# Substitutions in a nanobody designed against a Desulfovibrio phage baseplate plug family protein

Target, a phage baseplate plug family protein from Desulfovibrio (possibly a single domain of it): MLELPLEATVNQEFLVTLGEQDCTVALYQRGAGMYLDLRVGGVTVCQGAICQPGIGIIQAATDTFEGQLYMLDERSRPDQQQAPQWTGLGTRWRLYWLTPEEVDEVETANFEAALNG

Starting nanobody, numbered sequentially along the chain: QVKLEESGGGSVQAGGSLRLSCAASGHTDSNLLMGWFRQVPGKEREGVARIRLNNGKTWYADSVRDRFTISQDNAKNTVYLQMNSLKLEDTAIYYCTLLDSRVIIVPGLEPVWGQGTQVTVSS

This is the structural model for those sequences.
């Protein structure tokens, strides 16, 4: 899993290559919510996707973007994750890209964990 | 919100076939894992098969891999389990389940379960 470096700012937009995908990421806070826009090679994949800790940001099926994006709260325990705030971007809250293979591993673990639910 | 309706269970002789169906209502996208667990009364539940709705990728328990097939009909929000060459040990309550495939933090995982459907295999 690859960390996308973030600045602690209310709005940012940057280019990043994820695997062989040339991406434009916009990350911005509006009120209490943190939102993400993603383009791959100029094609819009999502706009205004809510960044909830530990939940994949890309919500719709797409054949334009491979993998998944996750925002994680690095300070809190798994059951106490807090919504991201711009002041903690890059330190407390970090953005990650998971490859398609890593997404498969997460889904396998989730399915096995349902036994305990 | 999301509800699962299972059907297709029943009784069959060993070597026979059954097809289970699980229809999801309230489901709105393809970021979902759907699958089947089974439970013999007095034993732990075990995973049988699952499918990721957005790309059709499947997984099977070793005990059923060559006999059972999971498939989907996205137009009907329905997942099917075709069970062939049924054995006595396949007798169980089969539960459909639905998970958000996007969750990475296990304690926040909230699966949806169906009511269960009985499959009975007799000699």
């Amino acid at each position: 899993m690859l960390e996308l470096p973030l600045e602690a700012t209310v709005n940012q937009e940057f280019l990043v290559t994820l695997g062989e995908q040339d991406c434009t990421v916009a990350l911005y806070q509006r009120g209490a919510g943190m939102y993400l826009d993603l383009r791959v090679g100029g094609v819009t994949v999502c706009q205004g996707a809510i960044c909830q800790p530990g939940i994949g940001i890309i919500q719709a099926a797409t054949d334009t973007f491979e993998g998944q994006l996750y925002m994680l709260d690095e300070r809190s325990r798994p059951d106490q994750q807090q919504a991201p705030q711009w002041t903690g971007l890059g330190t407390r809250w970090r953005l990650y890209w998971l490859t398609p293979e890593e997404v498969d591993e997460v889904e396998t673990a989730n399915f096995e964990a349902a036994l305990n639910g | 919100q999301v509800k699962l309706e299972e059907s297709g269970g029943g009784s069959v002789q060993a070597g026979g076939s059954l097809r289970l169906s699980c229809a999801a209502s309230g489901h709105t996208d393809s970021n979902l894992l759907m699958g089947w667990f089974r439970q013999v009364p007095g034993k732990e539940r075990e995973g049988v098969a699952r499918i990721r709705l957005n790309n059709g990728k499947t997984w099977y328990a070793d005990s059923v891999r060559d006999r059972f097939t999971i498939s989907q009909d996205n137009a009907k929000n329905t997942v099917y389990l075709q069970m062939n060459s049924l054995k006595l040990e396949d007798t169980a309550i089969y539960y459909c389940t639905l998970l958000d495939s996007r969750v990475i933090i296990v304690p926040g995982l909230e699966p949806v379960w169906g009511q269960g459907t009985q499959v009975t295999v007799s000699s």

All structures and binding effects described here were computed, and would have to be confirmed by experiment.

## Round 1: Lys57Tyr

With Lys57Tyr in the nanobody's CDR2, the modelled interface deteriorated. The substitution exchanged a flexible positive side chain for an aromatic ring. Neither version could be placed reliably on the target, so no contact explained the difference. The starting sequence was kept.

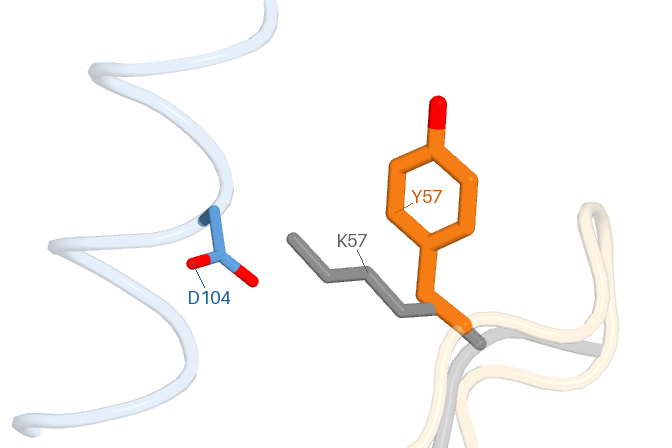
Lys57Tyr and target Asp104, with the old side chain in gray, the new one in orange and target residues in blue. Here and below, any dashes link polar atoms that lie close in one sampled model; only those that persist from model to model count as bonds in the text.

## Round 2: Ile104His

Ile104His, in CDR3 of the starting design, made the modelled interface deteriorate. A branched hydrocarbon became a more polar ring, but the binding position was uncertain both before and after, leaving the cause unknown. Ile104 stayed.

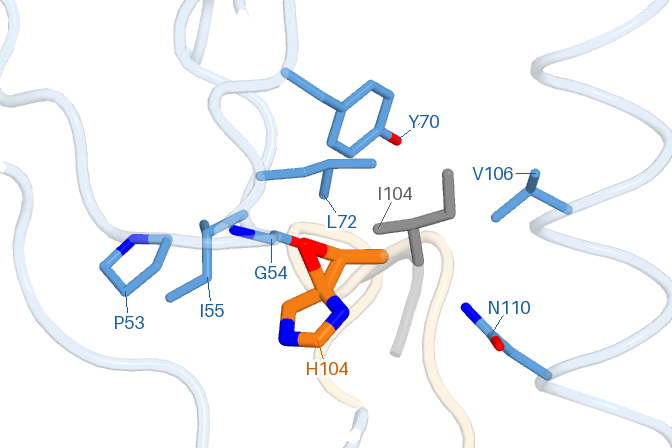
Ile104His among target residues including Gly54, Tyr70, Leu72 and Val106.

## Round 3: Gly108Leu

The modelled interface improved with Gly108Leu in CDR3. The nanobody now had a defined position on the target, with Leu108 just brushing Pro53 in a target loop. So light a contact seemed insufficient as an explanation; replacing glycine may also have restricted the flexibility of CDR3. This became the best design so far.

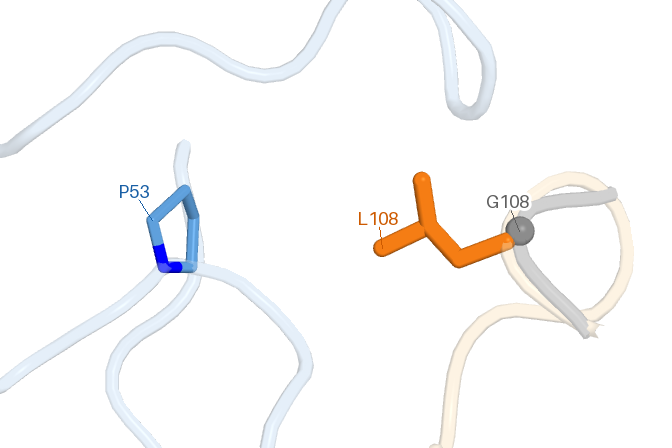
Gly108Leu beside target Pro53.

## Round 4: Ile104Thr and Pro111Thr

Combining Ile104Thr and Pro111Thr in CDR3 caused the modelled interface to deteriorate sharply. Binder Ile104 had formed a main-chain hydrogen bond with target Gly54 and nestled against target Tyr70, Leu98 and Val106, while binder Pro111 had rested on target Ala114. With the threonines, no dependable binding position remained. Reduced hydrophobic surface or loss of the proline's rigidity could have been responsible. Both substitutions were dropped.

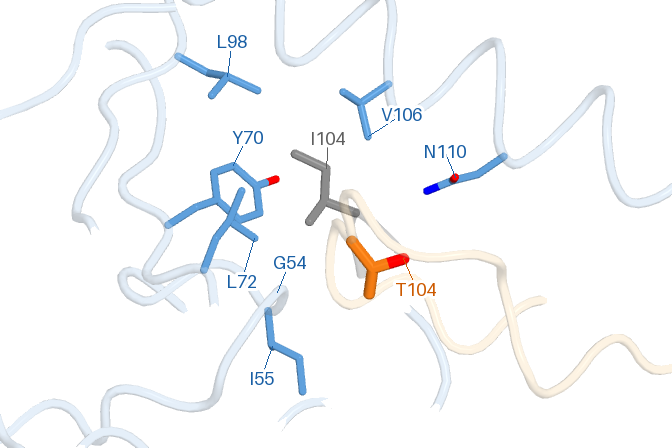
Ile104Thr with target Gly54, Tyr70, Leu98 and Val106 among the surrounding residues.

## Round 5: Leu109Lys

After Leu109Lys in CDR3, the modelled interface deteriorated severely. The leucine had lain against Asn110 on a target helix, whereas the lysine variant could not be positioned with any certainty. A charged group, costly to remove from water, probably made a poor replacement for that nonpolar contact. Leu109 was retained.

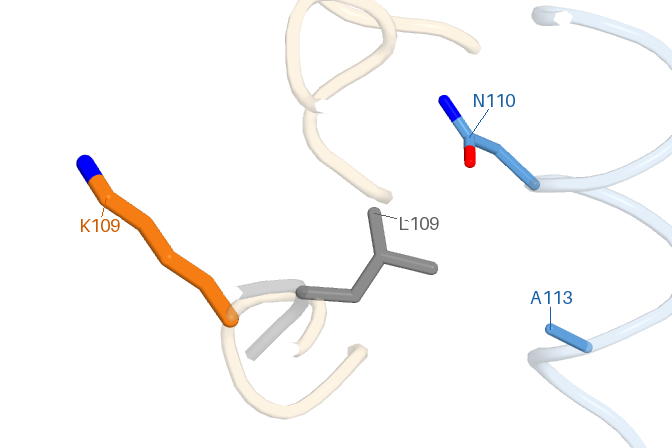
Leu109Lys near target Asn110 and Ala113.

## Round 6: Asn54Thr

Asn54Thr in CDR2 left the modelled interface essentially unchanged. Asparagine had sat against target Ala61, which threonine only grazed, and binder Ile105 lost its contact with target Leu72. Either small polar side chain appeared acceptable beside this target loop. The round 3 sequence remained the best design so far.

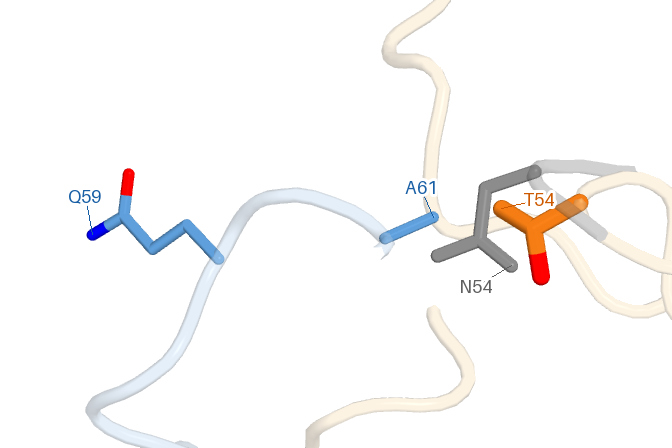
Asn54Thr next to target Gln59 and Ala61.

## Round 7: Ser101Phe and Leu108Phe

The CDR3 pair Ser101Phe and Leu108Phe brought a steep deterioration in the modelled interface. Binder Ser101 had been in marginal contact with target Glu107, as had Leu108 with target Pro53, and the variant had no well-defined placement. A bulky ring might have fitted badly beside the glutamate, but the effects of the phenylalanines could not be separated. Neither was kept.

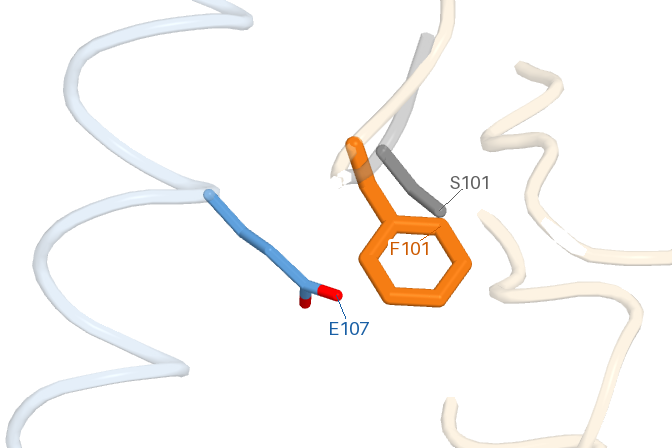
Ser101Phe beside target Glu107.

## Round 8: Asn54Asp and Ile105Tyr

Asn54Asp in CDR2, together with Ile105Tyr in CDR3, improved the modelled interface. Both kept their predecessors' partners: Asp54 lay against target Ala61, and Tyr105 against target Gly54, Leu72, Pro78 and Gln81. Elsewhere, binder Arg102 gained a hydrogen bond to the backbone of target Gly56 while leaving target Gln59, and binder Arg52 lost a salt bridge to target Asp104. These mixed shifts did not reveal which substitution helped. Both were carried forward.

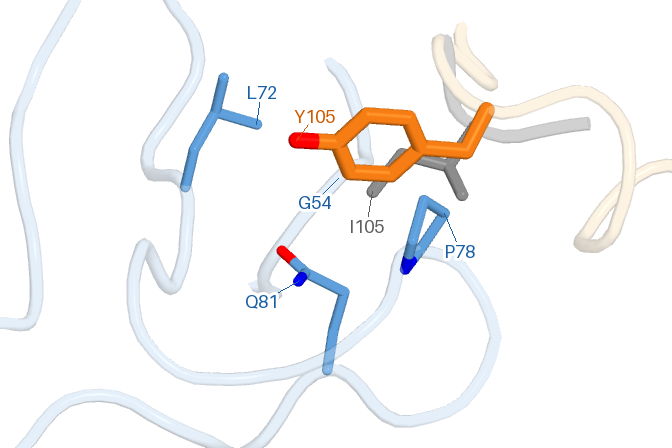
Ile105Tyr with target Gly54, Leu72, Pro78 and Gln81.

## Round 9: Ile104Thr and Tyr105Lys

The modelled interface deteriorated heavily when Ile104Thr was paired with Tyr105Lys. These CDR3 neighbours had covered a largely nonpolar target patch, Ile104 meeting Gly54, Tyr70 and Val106, and Tyr105 meeting Gly54, Leu72, Pro78 and Gln81. The variant no longer docked convincingly. A hydroxyl and a positive charge plausibly suited that patch poorly, although their individual effects were unknown. The pair was discarded.

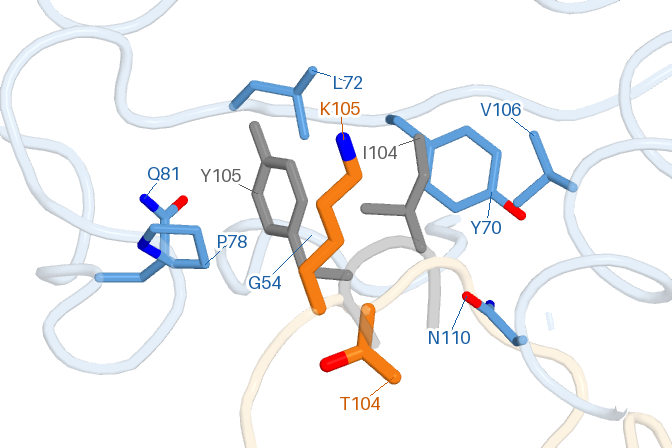
Ile104Thr and Tyr105Lys with target residues including Gly54, Tyr70, Leu72 and Pro78.

## Round 10: Val103Asn

Val103Asn in CDR3 led to a large deterioration of the modelled interface. The backbone hydrogen bond from this position to target Asn110 survived. Other contacts disappeared: binder Asp54 with target Ala61, binder Thr97 with target Phe111, and the hydrogen bond from binder Arg102 to target Gly56. Valine's preference for an extended backbone may have helped hold the loop in shape, and it stayed.

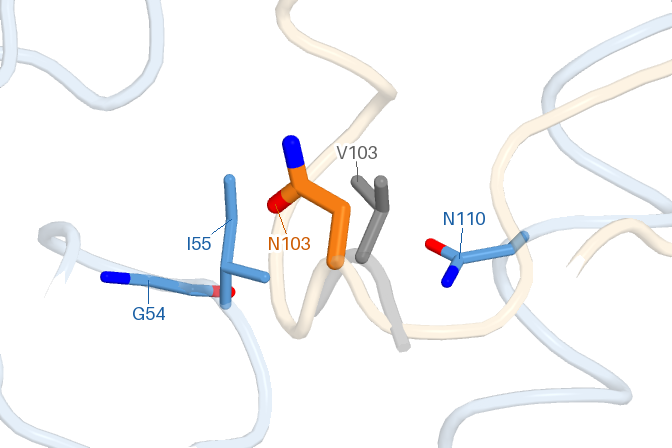
Val103Asn near target Gly54, Ile55 and Asn110.

## Round 11: Tyr105Leu and Leu108Phe

With Tyr105Leu and Leu108Phe together in CDR3, the modelled interface improved. Leu105 kept the tyrosine's contacts with target Gly54, Pro78 and Gln81, traded target Leu72 for Tyr70, and added a main-chain hydrogen bond with Gly54. Phe108 settled against target Pro53, Gly54 and Gln81, where leucine had only skimmed Pro53, Pro78 and Asp79. Binder Leu109 also reached target Ala113, although binder Leu33 and Thr97 lost touch with target Phe111.

A smaller residue at 105 may have let CDR3 approach the target backbone while the flat ring at 108 covered the adjoining surface. The pair entered the best design so far, which also showed that Phe108, part of the round 7 variant, could be accommodated.

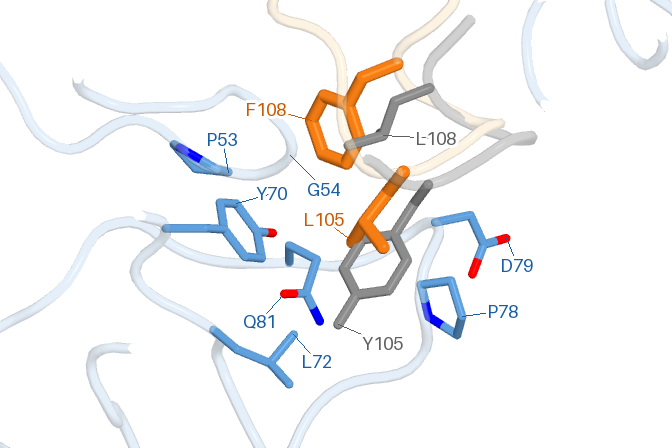
Tyr105Leu and Leu108Phe with target residues including Pro53, Gly54, Tyr70, Pro78 and Gln81.

## Round 12: Arg52Asn

Arg52Asn in CDR2 produced an improvement in the modelled interface. Arginine had lain against target Glu107 and formed a salt bridge with it; asparagine made a hydrogen bond to the same residue. Meanwhile, binder Arg50 gained a salt bridge to target Asp104, and binder Trp59 came against target Thr108 and Phe111. The shorter side chain may have let its neighbours approach the helix, more than repaying the lost ion pair. Asn52 was adopted.

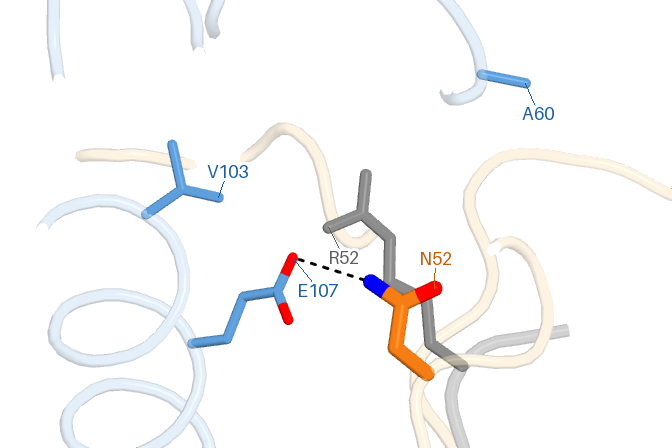
Arg52Asn with target Ala60, Val103 and Glu107.

## Round 13: Ser30Phe

The modelled interface deteriorated considerably with Ser30Phe in CDR1. Serine had lightly touched target Ala60, while phenylalanine found no lasting partner. Binder Lys57 replaced Arg50 in the salt bridge to target Asp104, and contacts of binder Leu33 with target Glu107 and binder Trp59 with target Thr108 were lost. The ring seemed to disturb the fit without burying itself. Ser30 was kept.

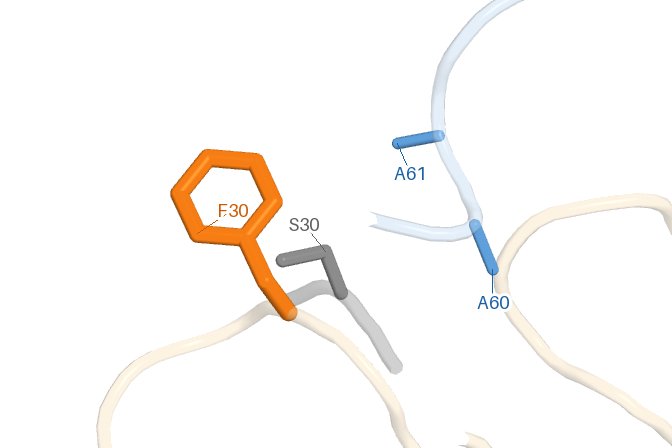
Ser30Phe near target Ala60 and Ala61.

## Round 14: Leu105Tyr

Restoring tyrosine in CDR3 through Leu105Tyr made the modelled interface deteriorate markedly. Tyr105 regained target Leu72 but gave up leucine's contact with target Tyr70 and its main-chain hydrogen bond with target Gly54. Binder Phe108 also came away from target Pro53 and Gly54. This isolated the value of Leu105 in this design: tyrosine had been acceptable alongside Leu108, but apparently competed for room with Phe108. The leucine remained.

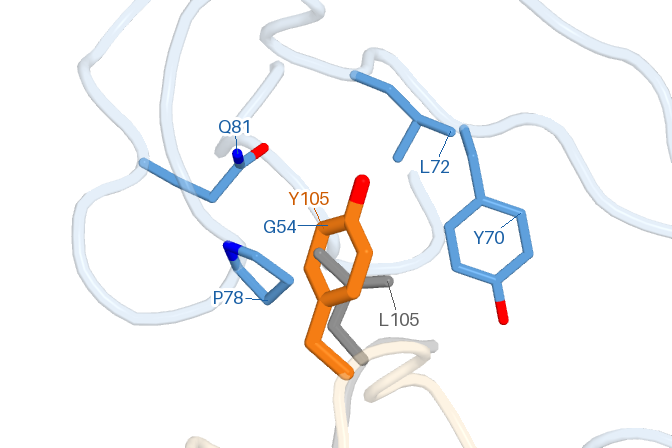
Leu105Tyr with target Gly54, Tyr70, Leu72, Pro78 and Gln81.

## Round 15: Asp54Tyr

A pronounced deterioration of the modelled interface followed Asp54Tyr in CDR2. Tyrosine kept the aspartate's contact with target Ala60, extended to target Ala61, and hydrogen-bonded to the backbone of target Thr62. However, binder Asn31 lost its hydrogen bond to Ala60, binder Trp59 left target Thr108, and binder Lys57 again replaced Arg50 at target Asp104. The larger side chain probably won its local contacts at the expense of the wider fit, and was not kept.

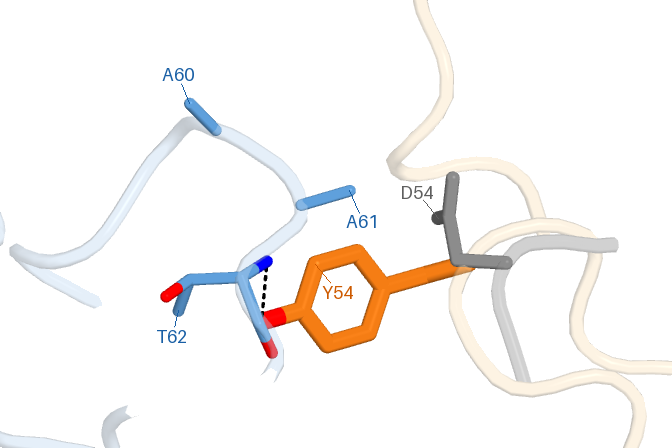
Asp54Tyr beside target Ala60, Ala61 and Thr62.

## Round 16: Ile104Pro and Pro111Tyr

When Ile104Pro and Pro111Tyr were introduced into CDR3, the modelled interface deteriorated drastically. Binder Ile104 had touched target Ile55, Gly56 and Tyr70 and shared a backbone hydrogen bond with target Gly54; binder Pro111 had lain against target Ala114 and Gly117. The variant's position could not be established. Proline lacks a backbone NH and may have disrupted pairing with the target loop, though the bulky tyrosine could equally have interfered. Both were set aside.

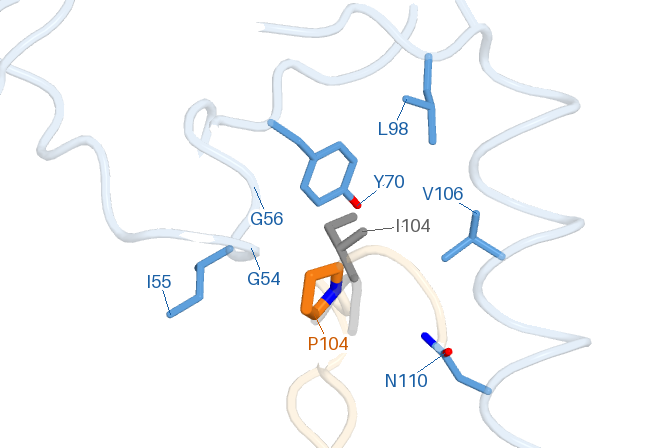
Ile104Pro among target residues including Gly54, Ile55, Gly56 and Tyr70.

## Round 17: Asp54Glu

Asp54Glu in CDR2 caused the modelled interface to deteriorate substantially. Glutamate preserved the contact with target Ala60 and added a hydrogen bond to the backbone of target Ala61, while binder Ile104 lost its contact with target Gly56. These small shifts hardly explained so large an effect. Since the charge was the same, this result and that for tyrosine suggested a limit on side-chain length. Asp54 was retained.

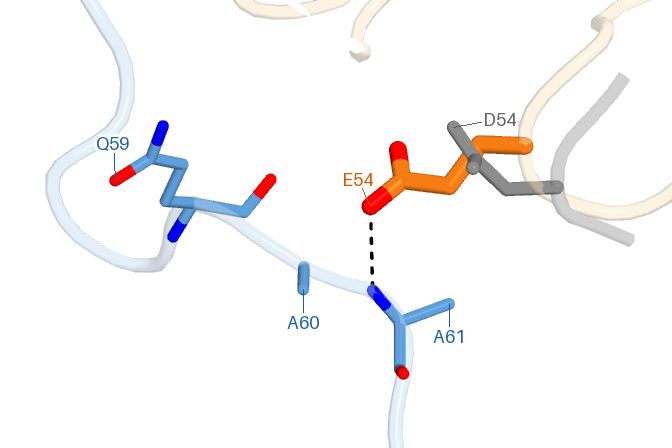
Asp54Glu next to target Gln59, Ala60 and Ala61.

## Round 18: Arg50Ile and Ile104Phe

The modelled interface deteriorated strongly with Arg50Ile in CDR2 and Ile104Phe in CDR3. Ile50 still touched target Phe111 but could not make arginine's salt bridge to target Asp104 or its hydrogen bond to target Thr108. Phe104 kept the backbone bond with target Gly54 and the contact with target Tyr70, shifting from target Ile55 and Gly56 toward Leu72, Leu98 and Val106. Binder Leu105 lost its own contact with Tyr70. Missing polar bonds, crowding by the ring, or both could have been the cause, and neither substitution was kept.

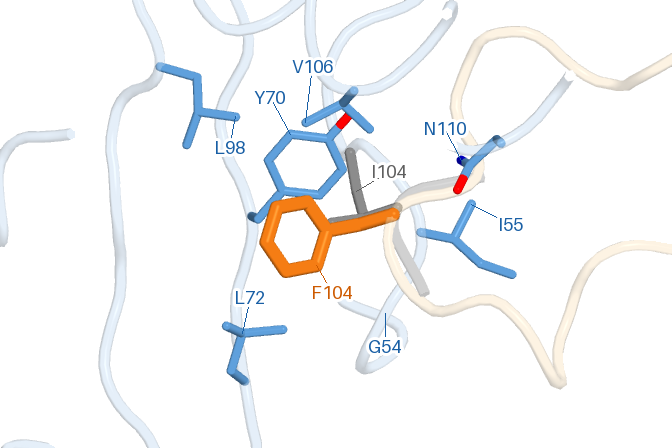
Ile104Phe with target residues including Gly54, Tyr70, Leu72, Leu98 and Val106.

## The resulting design

The best design overall came from round 12 and differed from the start by Arg52Asn, Asn54Asp, Ile105Leu and Gly108Phe. Its modelled interface was greatly improved, and was predicted with confidence.

Final sequence: QVKLEESGGGSVQAGGSLRLSCAASGHTDSNLLMGWFRQVPGKEREGVARINLDNGKTWYADSVRDRFTISQDNAKNTVYLQMNSLKLEDTAIYYCTLLDSRVILVPFLEPVWGQGTQVTVSS

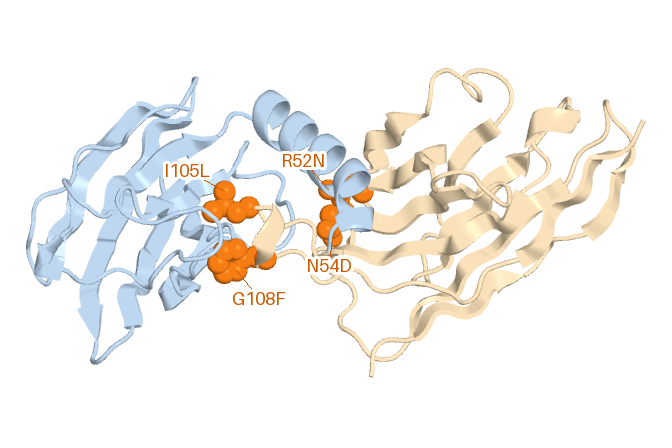
The whole final complex, with the target in pale blue, the binder in pale orange and side chains that differ from the start as orange spheres.

## What the predictions favored for this target

The predictions favored a hydrophobic CDR3 whose backbone paired with the target loop from Gly54 to Gly56, through binder Arg102, Ile104 and Leu105. Aliphatic side chains at binder 104 and 105 lay against target Tyr70, with the ring of Phe108 over target Pro53 and Gln81. Binder Val103 and Leu109, both beside target Asn110, were preferred to the polar or charged replacements tried.

On the target's helical surface, Phe111, Ala114 and Leu115 were covered by nonpolar side chains, including binder Phe37, Trp59, Leu99 and Trp113, although these were never varied. The acidic part was met by binder Arg50 at target Asp104 and the short, neutral Asn52 at target Glu107. Beside target Ala60, small polar residues were favored at binder positions 30 and 54.

The predictions argued against bulk at binder position 30, longer side chains at 54, and tyrosine at 105 alongside Phe108. Every variant that replaced Ile104 fared worse, though only histidine was tested alone. An added hydrogen bond did not guarantee a gain, and the modelled interface was best when each side chain left room for its neighbours' contacts.